# Substitutions in an antibody Fv modelled against the bacterial nucleoid-associated protein E3V55_01005

## The starting complex

The starting design was an antibody Fv of 222 residues, modelled on the nucleoid-associated protein E3V55_01005. All structures and outcomes below came from computation, not from an assay.

Target sequence: MKFDIDNILQQAQKMQSQLEKVQKELEEVEVEGSAGGGMVTVKVNGKQELTAIKIEPEVLSEDVEMLEDLVLAAINQAISRSKQSAEEHMQKVTGGLMGNLPGGMKMPFPGS

Starting design: VH: EVQLQQSGPELVKPGASVKMSCKASGYDPGARIWHWVKQKPGQGLEWIGYINLGKGDTKYNEKFKGKATLTSDKSSSTAYMELSSLTSEDSAVYYCARGALLQYWGQGTLVTVSA VL: DIVMTQSPATLSVTPGDRVSLSCRASQSIFRELHWYRQKSHESPRLLIKYASKLASGIPSRFSGSGSGSDFTLSINSVEPEDVGVYYCQNSVNSPLTFGSGTKLEIK

A model of the two together, with the target as the first chain:
Amino acid sequence: MKFDIDNILQQAQKMQSQLEKVQKELEEVEVEGSAGGGMVTVKVNGKQELTAIKIEPEVLSEDVEMLEDLVLAAINQAISRSKQSAEEHMQKVTGGLMGNLPGGMKMPFPGS
Amino acid sequence: EVQLQQSGPELVKPGASVKMSCKASGYDPGARIWHWVKQKPGQGLEWIGYINLGKGDTKYNEKFKGKATLTSDKSSSTAYMELSSLTSEDSAVYYCARGALLQYWGQGTLVTVSA
Amino acid sequence: DIVMTQSPATLSVTPGDRVSLSCRASQSIFRELHWYRQKSHESPRLLIKYASKLASGIPSRFSGSGSGSDFTLSINSVEPEDVGVYYCQNSVNSPLTFGSGTKLEIK
């Protein structure tokens, strides 16, 4: 009983450590979104944190509603790509750890 | 008004590469985004990508990654496109267009790929 | 990729007619829709930007309307010089995509 619980806890701690490493690695990933034929470009890291925005000067001849639309489009594109990158990294971590569980047991994760 | 002059027509063999140019002259309102567009005979328009002449940043239509390479020479206000590993599917007129909304167009460069 | 669908494929008209050309996007592109005309043996020319704004030097007989996914280019009174192929184009996201075109002919 205690021995089985200790093995499960050690695997959970290893999984948590791997997830923390992946989270830190995601900060180093950079993805880009763009809109308006390059008038607006946005960079986002793998944790969906905006890191840069670049607006071409020619957009200044348009009204503010057009600029707002372009910024939203570029951000949404960048966030979508960031989510895909994070999902791919998580699948690699989860897939590897699931193979280590005895008898195909699900990992006991407290909380979400 | 800015005028875009593209290089002349090209007749090339399959498997070869071709590099074409697009040079701006006249008044320059400062738009840095230069697009390339493909048009096969009797067909519609297909966006290849753009280059930001100021920084050299590029964006490609995924369909043309590995086929087209965009470069520029800021000092001469010239953009270049190289097409590699040519096939008959690459026979088309290739336009450059300047401005994020493709406001200014060159006259086009005809590329013919023939055995 | 956002698919731009134009209709009709060909439109035959008499000078002086009022005409409307349709463009539909496969998803909302807000007002990020631009119209070009390509005359025979020429490069395309920007007519309308952002669905409804006339480009510089374009006659007032041209107008555009629409937002979201359905757009219309109108010519109030067609002139013989308006013959050509009309393309709509999405600029909201990469890749930029063009419609298949509507050919305008004079009867």

Heavy- and light-chain residues carry the prefixes H: and L:, and target residues carry none. Numbering is sequential along each chain rather than by an antibody scheme.

The Fv sat over a glycine loop of the target, G36 to G38. H:H35, H:Y50 and L:L96 packed against it, and the backbone of L:S91 hydrogen-bonded to that of G36. CDR-H1 and CDR-H2 faced K54, E56 and P57, while CDR-H3 met M39 and E58. The light chain also lay along the stretch from E62 to L70, which mixes acidic and hydrophobic side chains.

Each mutant was compared with the baseline, meaning the best design up to that point.

## CDR-H1 and CDR-H2 at the glycine loop and E56

H:H35Y replaced a histidine that packed on G37. The mutant scored below the baseline, and its position on the target was uncertain. Glycine has no side chain and lets a partner approach the backbone closely, so there may have been no room for the longer tyrosine.

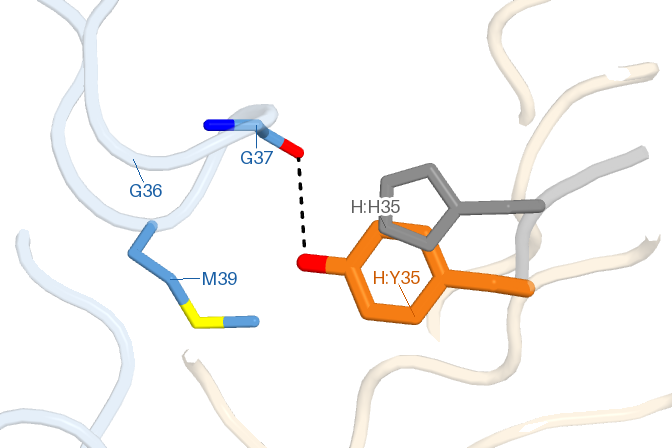
Close-up of H:H35Y with target G36, G37 and M39, showing the old side chain in gray, the new one in orange and target residues in blue. In every panel, a dashed line is a polar contact in that particular model; the description keeps to bonds found in a majority of the models.

H:I33Y put an aromatic ring in place of a CDR-H1 isoleucine that lay against E56. The substitution was computed to be unfavorable. No reliable binding arrangement emerged, which leaves a poor fit of the bulky ring as only a plausible explanation.

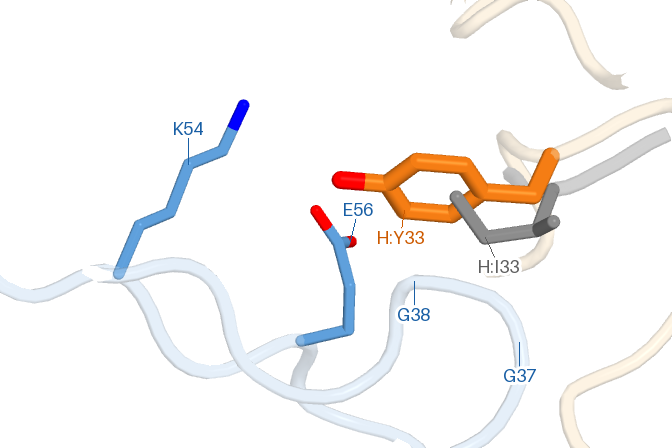
H:I33Y laid onto the earlier design's pose, with target G37, G38, K54 and E56.

In CDR-H2, H:Y50F removed the hydroxyl from a tyrosine resting on G37 and G38. This was predicted to impair binding, and the mutant could not be placed with confidence. The tyrosine's packing contacts do not explain the result, since phenylalanine keeps the ring.

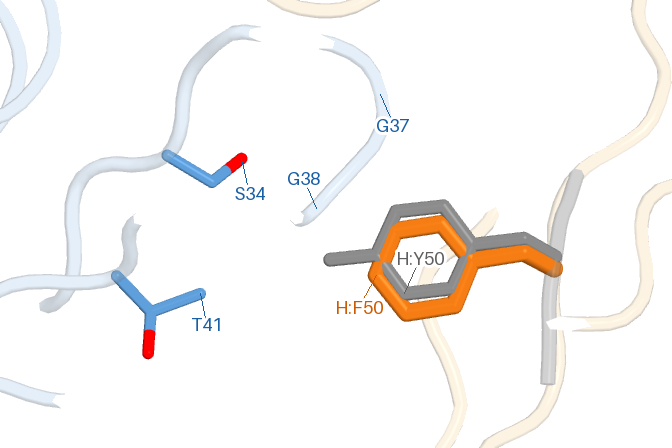
H:Y50F laid onto the earlier design's pose, with target S34, G37, G38 and T41.

H:N52Q lengthened by one methylene an asparagine that hydrogen-bonded to E56. It scored below the starting design and gave no well-defined complex. Both residues carry an amide, so the bond may have depended on the shorter reach of asparagine.

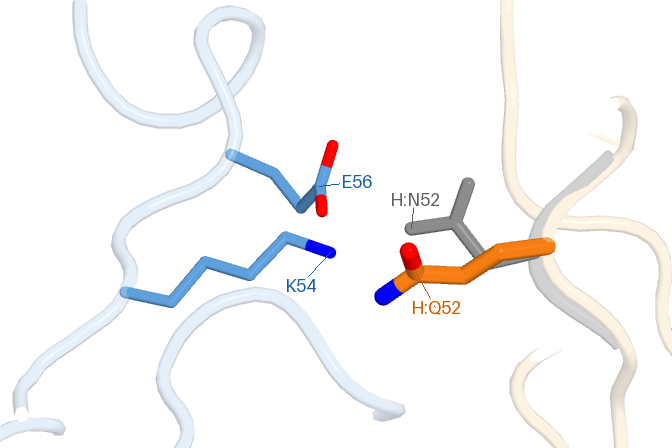
H:N52Q laid onto the earlier design's pose, with target K54 and E56.

## CDR-H3 at M39 and E58

H:A100G removed the methyl group of an alanine that packed on M39 and made a backbone hydrogen bond to E58. The substitution was predicted to improve binding, and the mutant became the baseline. Glycine kept the bond to E58 but gave up the M39 contact. In the light chain, L:F30 now packed on A73, L:S91 packed on G36, and the L:V92 backbone bonded to Q77. A smaller, more flexible residue may have let the whole Fv settle closer.

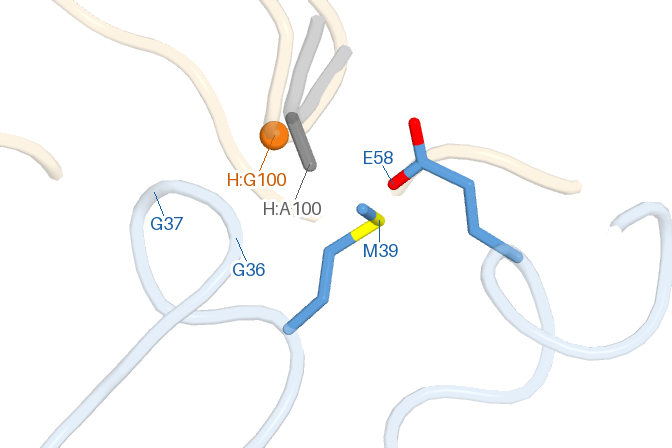
Close-up of H:A100G with target G36, G37, M39 and E58.

Next to it, H:L101K placed a positive charge where leucine had packed on M39. The mutant scored about level with the baseline and was not kept. Lysine formed salt bridges with E58 and E62, but the light chain lost contacts with G36 and L70, and like charges came together at H:K59 with R81 and L:E32 with D69. The gains and losses may have cancelled.

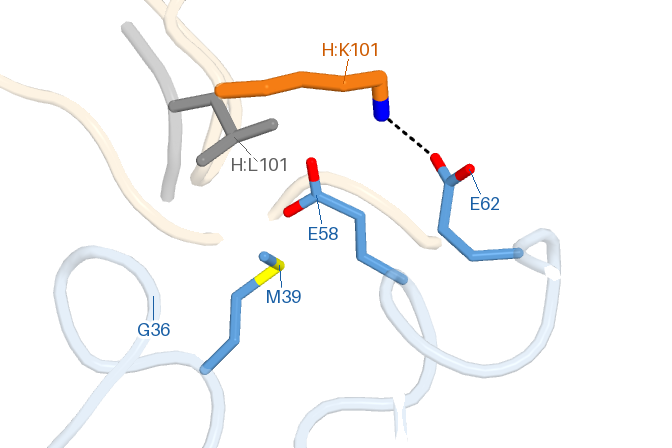
Close-up of H:L101K with target G36, M39, E58 and E62.

## CDR-H1 and CDR-L3 on either side of the glycine loop

H:I33E introduced a carboxylate at the isoleucine, which in this baseline packed on G38, M39 and E56. The change was computed to be strongly unfavorable, with no dependable placement of the Fv. Glutamate would have replaced nonpolar packing with a negative charge beside E56, probably incurring both repulsion and the cost of shedding water.

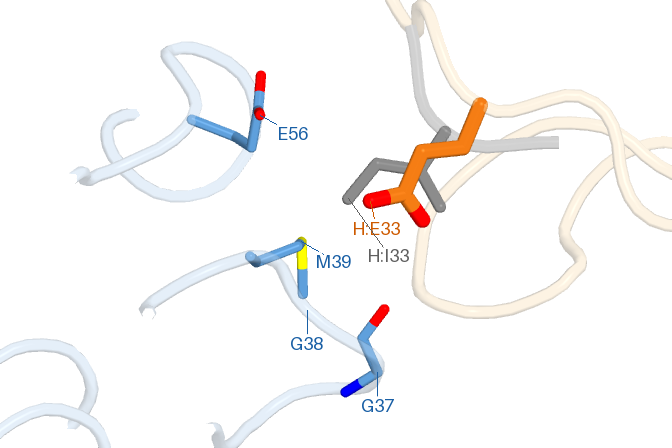
Close-up of H:I33E with target G37, G38, M39 and E56.

In CDR-L3, L:S94D replaced a serine that had a backbone hydrogen bond with R81. The mutant scored above the baseline and took its place. Aspartate hydrogen-bonded to S34, H:K55 gained a salt bridge with E56, and H:L101 moved its packing from M39 to M66. Against that, L:F30 left A73, L:E32 lost a bond to the G36 backbone, and H:K59 came near the like-charged R81. With so much rearranged, the benefit could not be assigned to the new hydrogen bond alone.

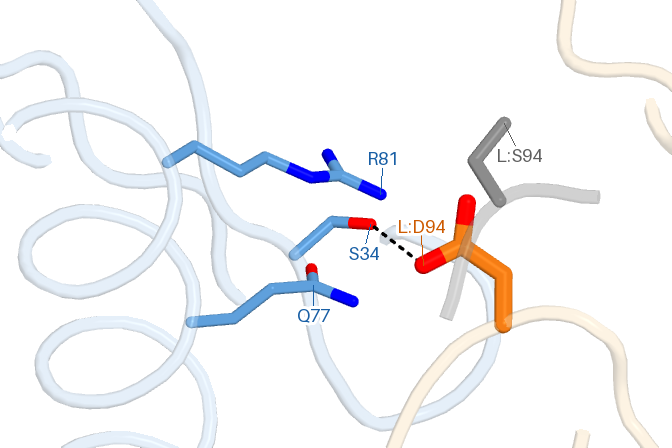
Close-up of L:S94D with target S34, Q77 and R81.

H:I33K put a positive charge at the isoleucine that lay on G38, M39 and E56. It scored far below the baseline. Lysine bonded to the G37 backbone instead of pairing with E56, and the Fv shifted. H:H35 and H:Y50 lost their packing on the glycine loop, while H:A31 and H:L101 found new contacts. As both charges fared badly here, the site appeared to need nonpolar packing despite the neighboring acid.

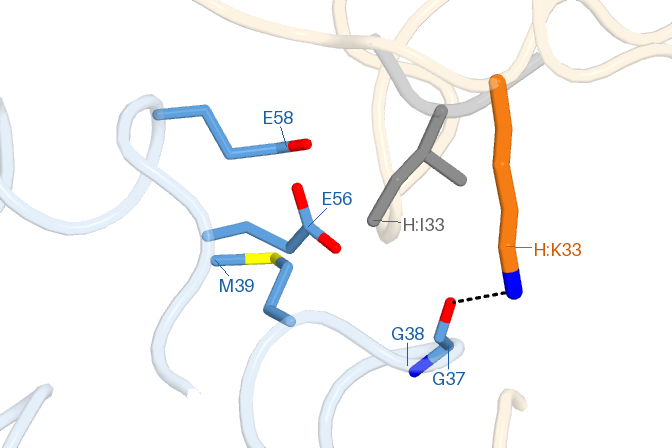
Close-up of H:I33K with target G37, G38, M39, E56 and E58.

H:R32N exchanged an arginine, salt-bridged to E56, for a short neutral amide. Predicted binding was essentially unchanged, and arginine was retained. Asparagine still hydrogen-bonded to E56, which suggested that a polar contact could serve here without a full charge.

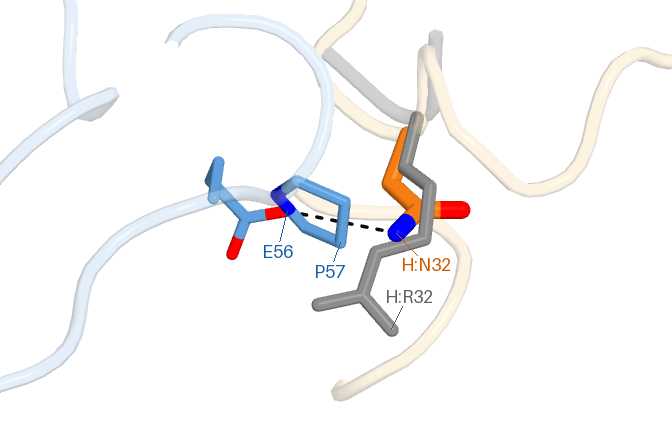
Close-up of H:R32N with target E56 and P57.

H:G30L added a side chain to a glycine that had no consistent contact with the target. The substitution was computed to be neutral and was set aside. Leucine packed on P57 and E58, while L:Y50 lost its packing on D69. Extra contact at this edge of the interface apparently brought no net benefit.

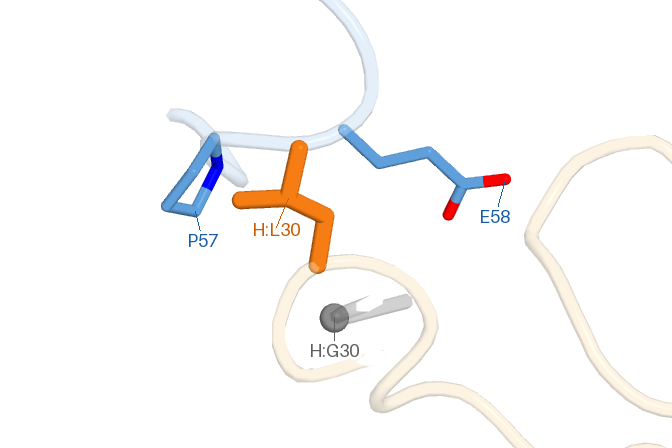
Close-up of H:G30L with target P57 and E58.

H:I33L moved the branch point of the side chain packed on G38, M39 and E56. The mutant scored on a par with the baseline, so isoleucine stayed. Leucine touched the same residues, and H:H35 gained a hydrogen bond to the G37 backbone. Aliphatic character and moderate size seemed to matter more than exact shape.

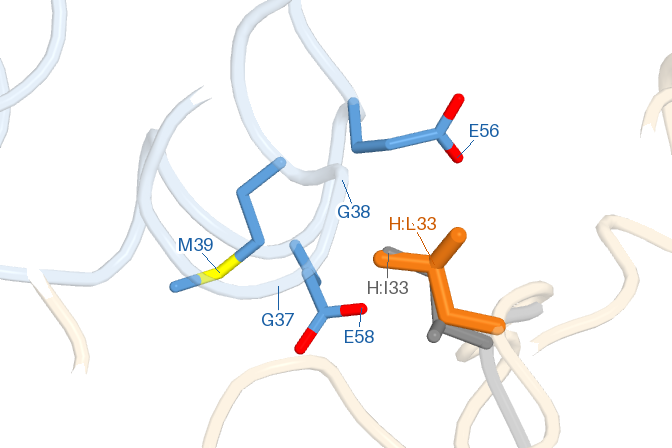
Close-up of H:I33L with target G37, G38, M39, E56 and E58.

## CDR-L1 at the acidic helix

L:E32L replaced a glutamate that packed on D69 and L70, with its charge close to that of D69. The substitution was computed to be favorable and was carried forward. Leucine kept the packing on both residues, L:F30 returned to A73, and the framework residue L:K49 came to lie against E62. The likely reason was relief of repulsion from D69, together with a better hydrophobic match for L70.

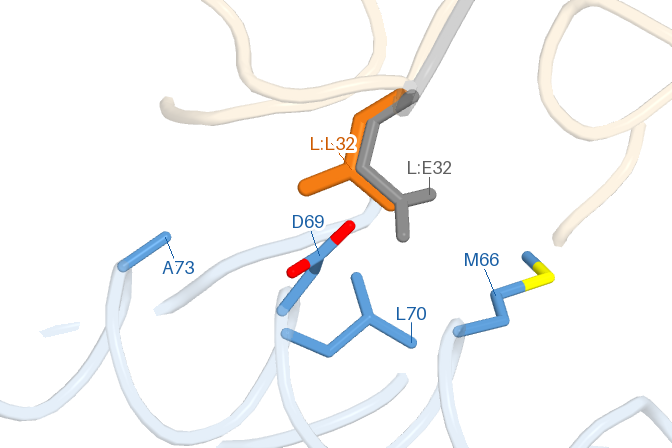
Close-up of L:E32L with target M66, D69, L70 and A73.

## CDR-L3 and CDR-H1 around S34, G36 and their neighbors

L:D94A trimmed the aspartate, which in the new baseline hydrogen-bonded to Q77 and formed a salt bridge with R81. The mutant scored about the same and was not adopted. Alanine made no lasting target contact, so those polar interactions seemed to contribute little in this background, perhaps because water competes well for such groups.

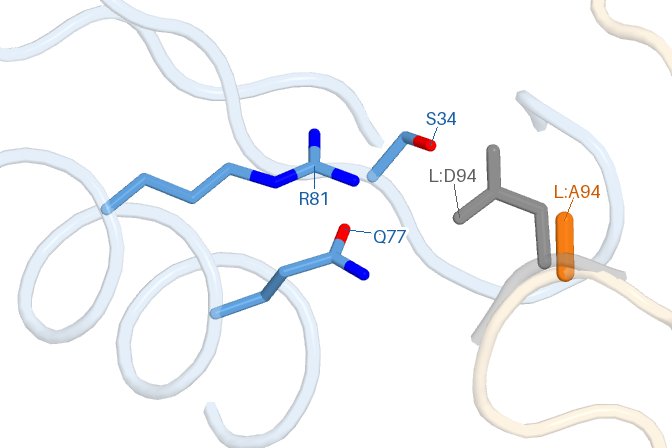
Close-up of L:D94A with target S34, Q77 and R81.

L:D94L swapped the same partner of Q77 and R81 for a hydrophobic residue of similar size. No clear change in binding was predicted, and aspartate remained. Leucine only grazed S34 and G37. L:V92 lost its backbone bond with G36, and L:N93 its contacts with S34 and Q77. Together with the alanine mutant, this implied that the earlier gain from L:S94D need not have come from the charge.

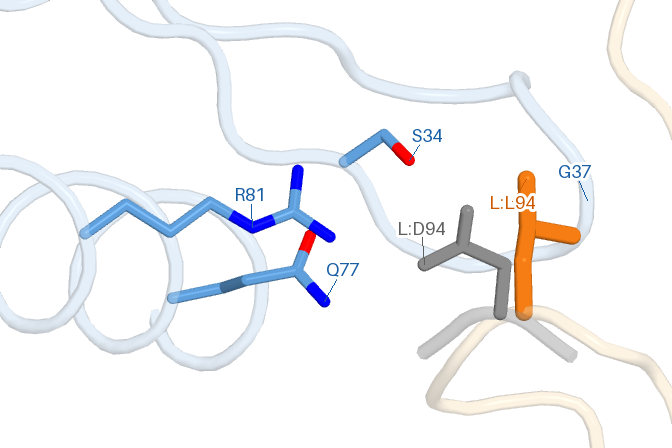
Close-up of L:D94L with target S34, G37, Q77 and R81.

L:S91N enlarged a serine whose backbone bonded to that of G36. It scored neither clearly above nor below the baseline and was dropped. The bond persisted, asparagine added packing on G36, and L:L32 reached M66. A bond between main chains can survive a side-chain change, which probably explained the tolerance.

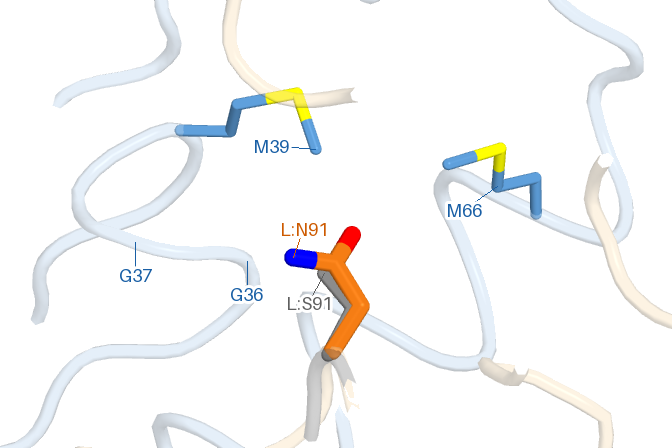
Close-up of L:S91N with target G36, G37, M39 and M66.

H:I33L was then made in the baseline carrying L:E32L, where isoleucine still packed on G38, M39 and E56. Once more the computed effect was neutral, and the substitution was not kept. Leucine reproduced those contacts, supporting the view that the two isomers were interchangeable here.

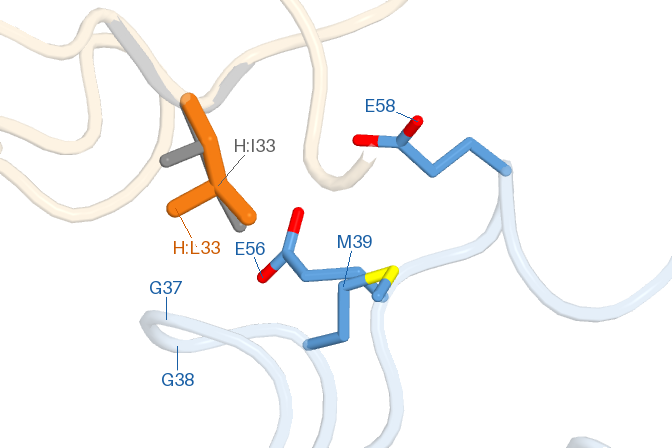
Close-up of H:I33L in the L:E32L background, with target G37, G38, M39, E56 and E58.

L:N93D converted to an acid the asparagine that bonded to the backbones of S34 and A73 and packed on Q77. The mutant scored close to the baseline, which was left in place. Aspartate, unable to donate hydrogen bonds from its side chain, kept only a marginal contact with Q77. L:V92 lost its backbone bond with G36, while H:K59 gained a hydrogen bond to S34 that may have partly compensated.

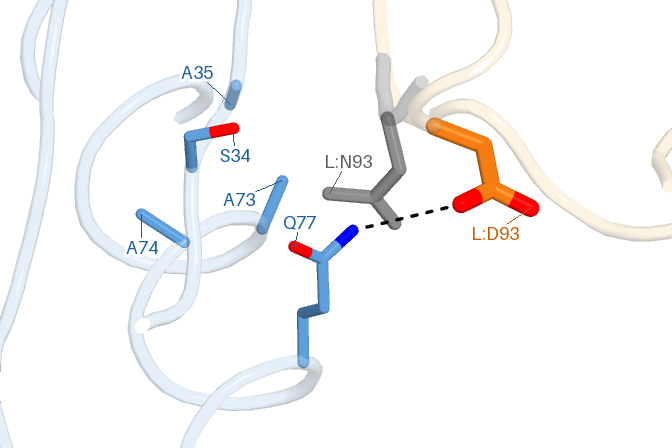
Close-up of L:N93D with target S34, A35, A73, A74 and Q77.

## The resulting interface

The best design overall carried H:A100G/L:S94D/L:E32L. It scored far above the starting design, although its modelled interface was only moderately certain.

Final design: VH: EVQLQQSGPELVKPGASVKMSCKASGYDPGARIWHWVKQKPGQGLEWIGYINLGKGDTKYNEKFKGKATLTSDKSSSTAYMELSSLTSEDSAVYYCARGGLLQYWGQGTLVTVSA VL: DIVMTQSPATLSVTPGDRVSLSCRASQSIFRLLHWYRQKSHESPRLLIKYASKLASGIPSRFSGSGSGSDFTLSINSVEPEDVGVYYCQNSVNDPLTFGSGTKLEIK

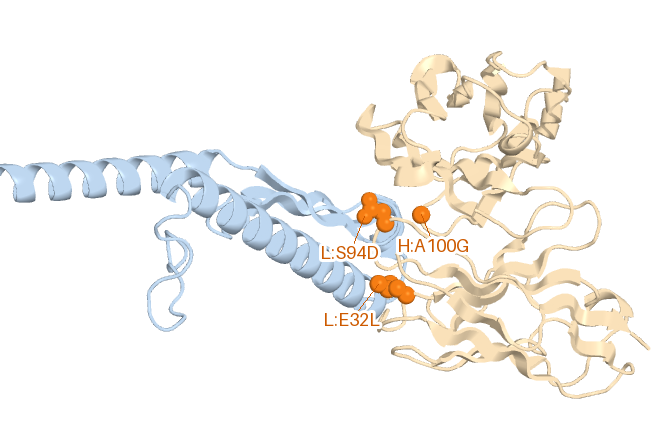
The whole final complex, with the target in pale blue, the binder in pale orange and side chains that differ from the start as orange spheres.

The predictions favored a close fit around the target's glycine loop and the adjoining E56. This meant histidine rather than tyrosine at H:35, tyrosine rather than phenylalanine at H:50, and asparagine rather than glutamine at H:52. Position H:33 called for a medium aliphatic side chain, isoleucine or leucine. Tyrosine was disfavored there, and either charge strongly so. On the loop's other side, L:S91 and L:V92 held G36 through their backbones.

At H:100, glycine was preferred to alanine and preserved the backbone bond to E58. Facing D69 and L70, the predictions favored leucine at L:32, avoiding an acid beside the target's own. In the final model, L:F30 and L:Y50 also covered that helix, while L:K49 and L:K53 paired with E62 and D63, although none of these binder residues was varied.

Positions H:30, H:32, H:101, L:91 and L:93 each tolerated the substitution tried. At L:94, aspartate was favored over serine, but alanine and leucine later matched it. Additional salt bridges or packing did not by themselves improve predicted binding. The computed results instead favored preserving the fit on the glycine loop, keeping bulk and charge out of H:33, and removing the like charge next to D69.